Side-chain swaps in a minibinder against Gll3996

A tryptophan on a strand of Gll3996, a protein from Cyanobacteriota, stands out in a site that mixes aromatic side chains with acidic and basic ones. The binder, a 68-residue minibinder, meets this site mainly through its second helix. All structures here are computed, and all outcomes are predicted from their interfaces rather than measured.

Target sequence: MERERIRALVEQARQAWLAADGEAFANLFTEDGLFVVPGQRWQGREAIRKAVEQFAENYSQIQIDLQQIAVDGERAVIEWTWEDFSISTKKRTRAEDAIVVDFSNGAIRRWREYIDAETPKQPD

Starting design and first lead: SEAERDARRLFELERDYRRLQRKLAALEAMDPADWTAREQRNTGFILAGLEHLAEQIDALRRKMERQQ

Co-folded model of the target and the binder:
Amino acid sequence: MERERIRALVEQARQAWLAADGEAFANLFTEDGLFVVPGQRWQGREAIRKAVEQFAENYSQIQIDLQQIAVDGERAVIEWTWEDFSISTKKRTRAEDAIVVDFSNGAIRRWREYIDAETPKQPD
Amino acid sequence: SEAERDARRLFELERDYRRLQRKLAALEAMDPADWTAREQRNTGFILAGLEHLAEQIDALRRKMERQQ
């Protein structure tokens, strides 16, 4: 896949999360695509759509700052920062994510997140 | 058989549901002020996972009951 198309797909994923749009995020995947976070996985567009929608029932004000995308053939590694607000606890938190994305036929076959909540934010 | 596959699938779903319940209970026993960002985001996905598994369990139980 071309680097610019990969960057466009990653931006669409970022926008889907900012809008809490589970259909938009799921439609970036292959029909049998896999969404993985620590401890959880969802397979297929319907499950992925519901995962986003159900997450957004409890969390809001998602902010994502894209730091870097490294591309190697049909694989990309994304670094981005993630912030969210818990509706139930009223707590805002920040983490740094690395995401390994595998592509197939111009779509996401697997999106796997690694979440670093330990490293302090670097001062400006 | 389909019945044997359904029973094994139900066992796996219920096991996974109880595992997520235990993880959620451990997080809820903490003061949320003590949660790391990873624990906060994990809680959101645990809640989503529990809802998803509950729907699958309910659907499979209803299927198996109709086949008795």

The first variant pairs A37→Y with G49→Y on the second helix. A37 rests against target T93 and R94, while G49 grazes target Q40 and W42. The pair is predicted to be strongly affinity-reducing. No reliable pose emerges, perhaps because one or both positions lack room for a ring.

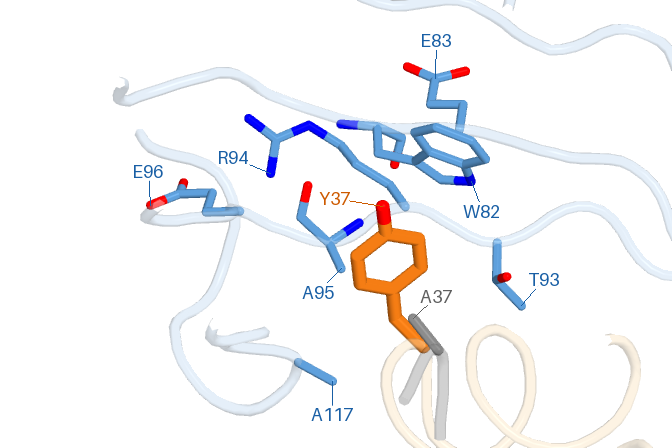
A37→Y overlaid on the earlier pose near target T93, R94 and A95, with the old side chain gray, the new one orange and target residues blue. Dashes in these pictures mark polar contacts in a single prediction; the text follows the consensus of the predictions, so the two can differ.

Next come F45→I and A48→V. Binder F45 sits among target W17, F35, V37, W42 and F55, and A48 touches target Q54. Modelled engagement falls far below the current lead's. The binder's placement is uncertain. Isoleucine may underfill the aromatic pocket, and both β-branched residues suit a helix less well.

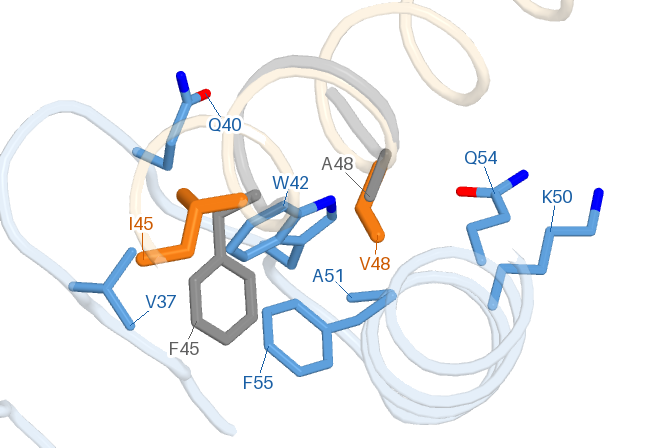
F45→I and A48→V overlaid on the earlier pose, near target V37, W42, Q54 and F55.

Another variant combines F45→K, in that same pocket, with W35→H in the binder's loop, where W35 touches target T89 and makes a backbone hydrogen bond to target K91. It probably binds far less strongly. No dependable pose is found; burying a charge is a plausible cause, though the loop swap may contribute.

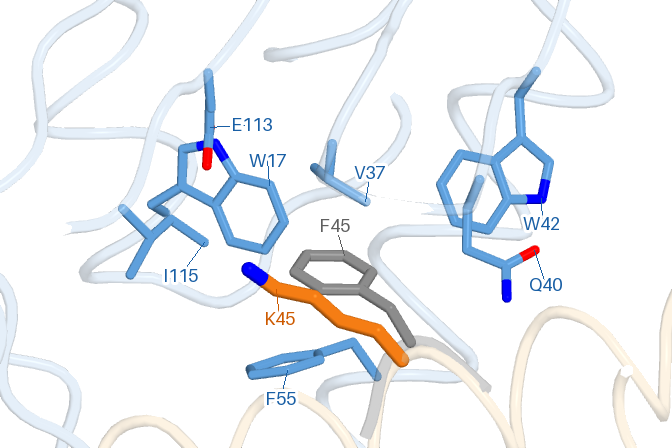
F45→K overlaid on the earlier pose, among target W17, V37, W42 and F55.

Q40→H replaces a second-helix glutamine that lies against target Y59, S86 and T93 and hydrogen-bonds to D84, T93 and the K91 backbone. Judged against the current lead, the predicted hold is looser. The new contacts are unresolved, but a rigid ring may fit this polar niche poorly.

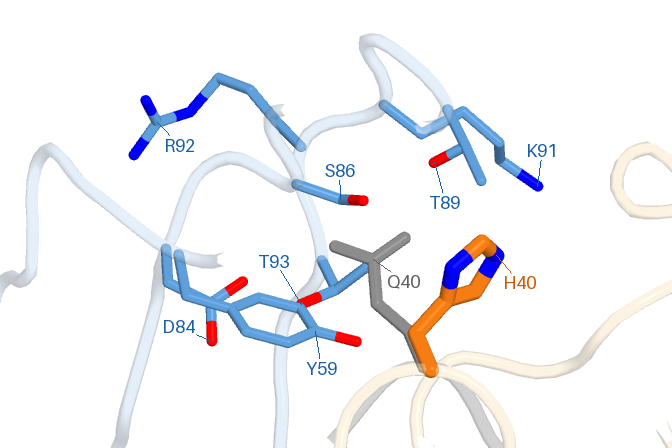
Q40→H beside target Y59, D84, S86 and T93.

A33→D in the loop arrives with R38→Y on the second helix. The A33 backbone hydrogen-bonds to target K91, and R38 leans on target I115. This binder shows a computed gain in affinity and becomes the current lead. D33 forms a salt bridge with K91, and Y38 covers target P38 as well as I115. Binder Q40 adds a hydrogen bond to the target D84 backbone, while binder P32 leaves target T89 and W35 loses its bond to K91. Charge pairing, ring packing against proline, or both could explain the gain.

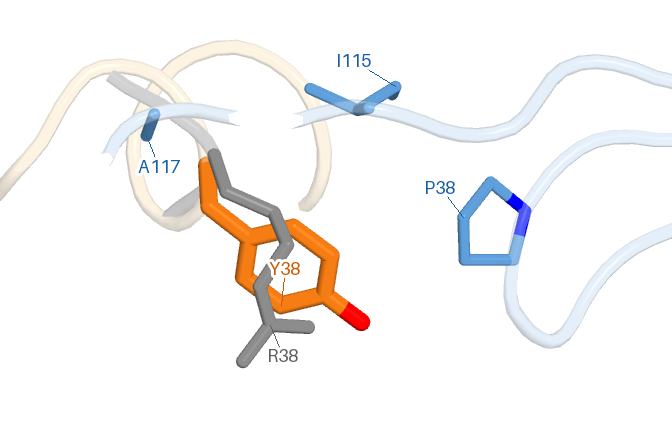
R38→Y with target P38, I115 and A117.

Y38→K then takes that ring away from target P38 and I115. The model suggests that this leaves affinity much lower than before. The lysine only brushes target A117, and binder A48 and E55 lose contacts with target Q54, although binder R19 gains a hydrogen bond to the target G39 backbone. The patch seems to prefer a flat group, which tyrosine and arginine both offer.

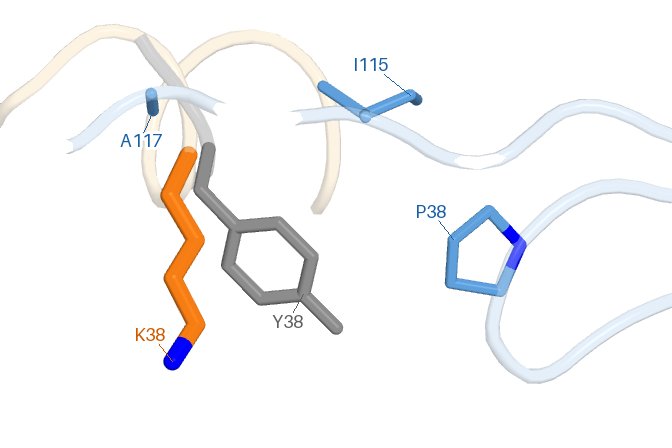
Y38→K with target P38, I115 and A117.

R41→Y changes a second-helix arginine that lies against target F55, W82 and I115 and forms salt bridges with D97 and E113. The swap is computed to be sharply affinity-reducing. It yields no trustworthy pose, plausibly because tyrosine cannot balance those acids.

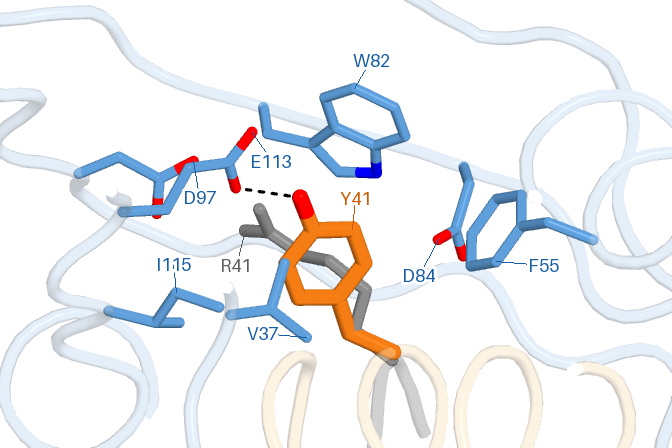
R41→Y among target F55, W82, D97 and E113.

A37→W enlarges the alanine tucked against target T93, R94 and A95. Predicted engagement is greatly reduced relative to the current lead. The binder cannot be placed with confidence, and the helix probably runs too close to this strand to admit an indole.

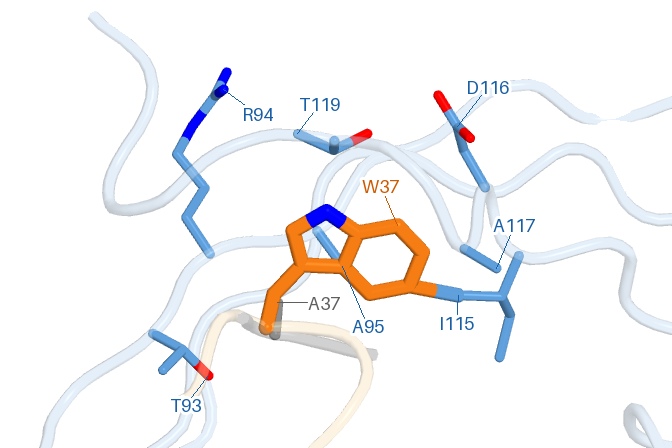
A37→W near target T93, R94, A95 and I115.

R41→F puts a nonpolar ring where arginine pairs with target D97 and E113. This variant is expected to bind much less strongly. As with tyrosine, no clear pose results, suggesting that aromatic neighbors cannot make up for the lost charge pairing.

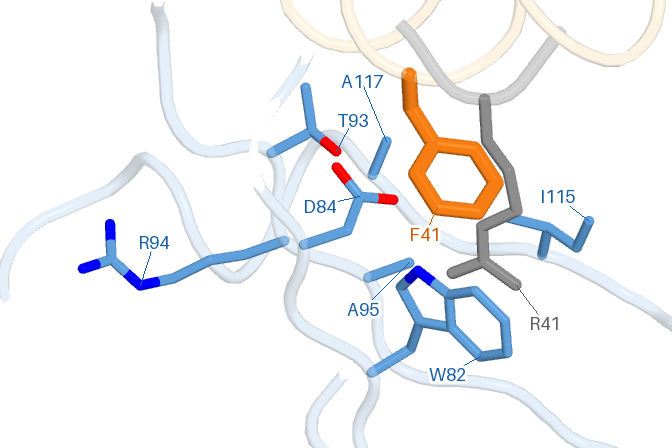
R41→F near target W82, D84 and I115.

A48→L lengthens the alanine that meets target Q54. Its modelled hold is far looser than the current lead's. The pose is uncertain, but crowding is a reasonable inference and would also fit the earlier variant with valine here.

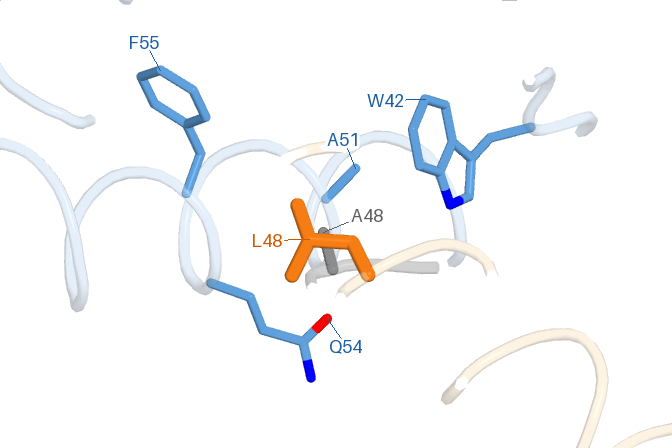
A48→L beside target W42, A51, Q54 and F55.

Q40→H returns, now with A59→K. Binder Q40 bonds to target D84, K91 and T93, whereas A59, farther along the helix, has no steady partner. The binder carrying both shows a large predicted loss of affinity and no settled pose. Histidine may again be at fault; since the lead has changed, the steeper drop cannot be assigned to K59.

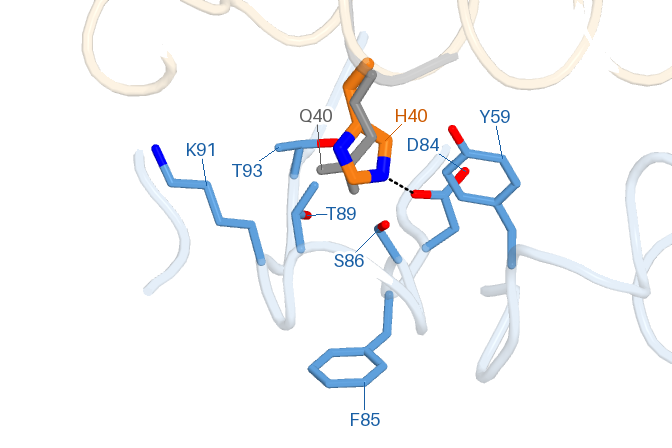
Q40→H with target Y59, D84, K91 and T93.

N42→I and E51→K both fall on the second helix. N42 skims target P38, while E51 touches and hydrogen-bonds to target Q54 but sits near the like charge of target E57. The model puts affinity higher than before, and both swaps are carried forward. K51 stays against Q54 and forms a salt bridge with E57, I42 lightly touches target P38 and Q40, and binder H52 eases off target A47. Turning repulsion into attraction is an appealing explanation, though neither swap is tested alone.

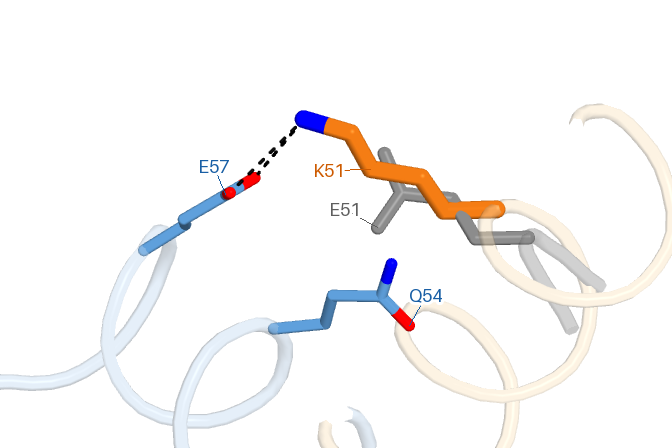
E51→K with target Q54 and E57.

Q40→T shortens the glutamine bonded to target D84, K91 and T93, while H52→Y replaces a histidine only loosely touching target W42, A47, K50 and Q54. The pair is predicted to be about affinity-neutral, so the current lead stays. T40 retains only the contacts with target Y59, Y52 settles against A47 and K50, and binder R19 bonds to the target G39 backbone. A gain at position 52 may offset a loss at 40.

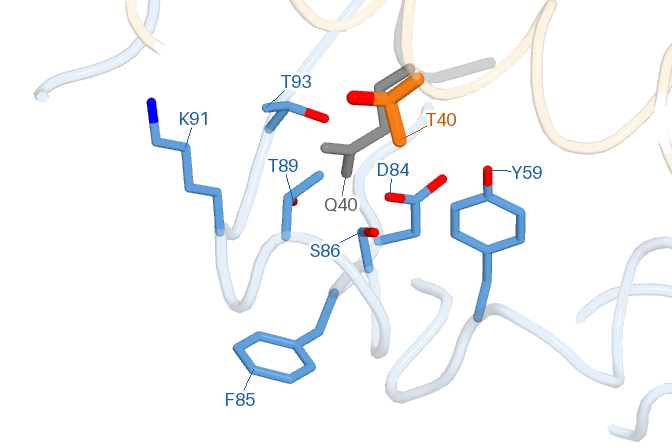
Q40→T near target Y59, D84, S86 and T93.

H52→F changes that loosely engaged histidine alone. Computed engagement improves, making this variant the current lead. F52 lies against target A47 and K50, where a nonpolar ring likely suits the alanine methyl and the lysine's hydrocarbon stem.

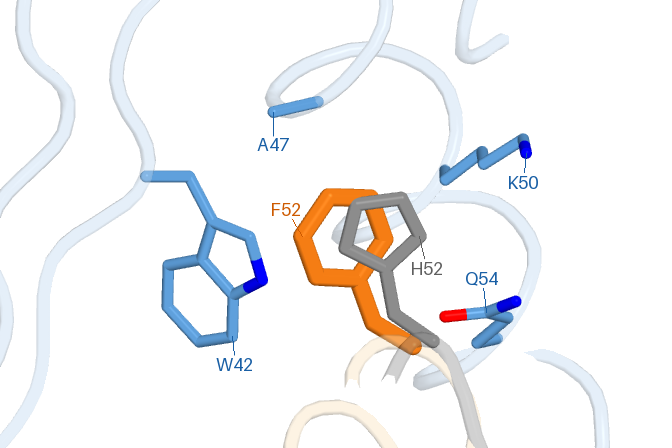
H52→F with target W42, A47, K50 and Q54.

L20→P alters a first-helix leucine resting on target Q40. The variant probably binds about as strongly, and the current lead is kept. Proline hardly reaches target Q40, and binder F45 loses its backbone hydrogen bond to that residue. The contacts do not explain why these losses, and a proline in a helix, cost so little.

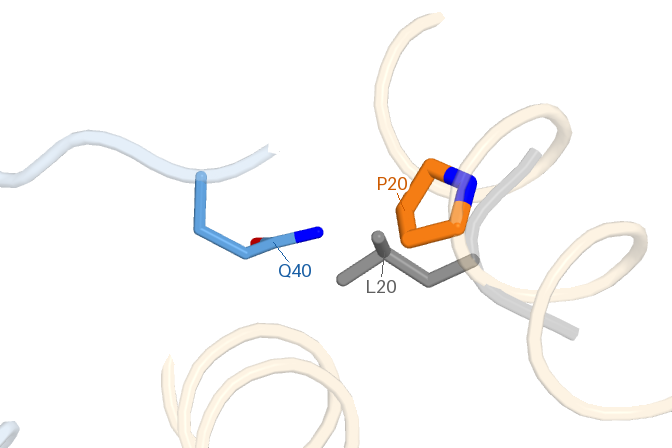
L20→P beside target Q40.

K23→L comes with F45→V. K23, on the first helix, grazes target G39, while F45 fills the target's aromatic pocket. Against the current lead, the predicted hold is much looser. No credible pose appears, and valine may be too small for the pocket, although K23→L could share the blame.

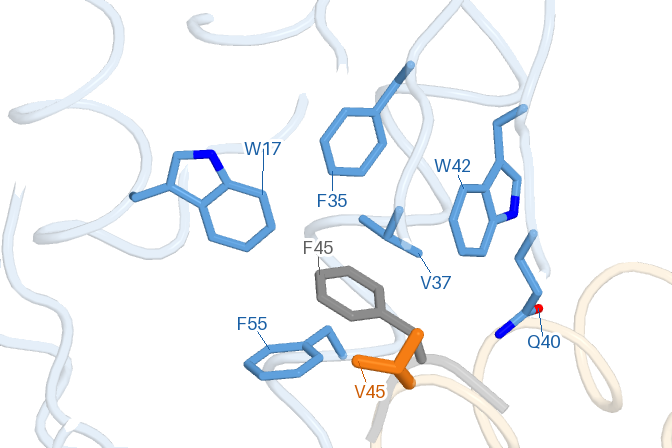
F45→V overlaid on the earlier pose, among target W17, F35, V37, W42 and F55.

The best design carries A33→D, R38→Y, N42→I, E51→K and H52→F. It is predicted to bind far better than the start, with a confidently modelled interface.

Final sequence: SEAERDARRLFELERDYRRLQRKLAALEAMDPDDWTAYEQRITGFILAGLKFLAEQIDALRRKMERQQ

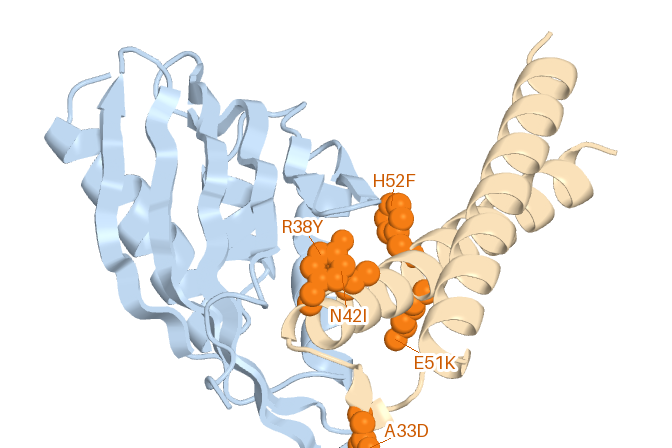
The whole final complex, with the target pale blue, the binder pale orange and side chains that differ from the start as orange spheres.

The predictions favor a second helix anchored by F45, in the pocket of target W17, F35, V37, W42 and F55, and by R41, paired with target D97 and E113. Every variant replacing either fares much worse, though F45 is never swapped alone. Around these anchors they favor tyrosine at 38 over target P38 and I115, phenylalanine at 52 against target A47 and K50, and glutamine at 40 for target D84 and T93, with threonine tolerated alongside Y52. Lysine at 51 opposite target E57, isoleucine at 42 against target P38, and aspartate at 33 have support only from paired swaps, and the D33 salt bridge is not among the final contacts.

Binder positions 37 and 48 appear best left as alanine. The predictions argue against bulk at either, lysine at 38, histidine at 40, an aromatic ring at 41, and a smaller or charged side chain at 45.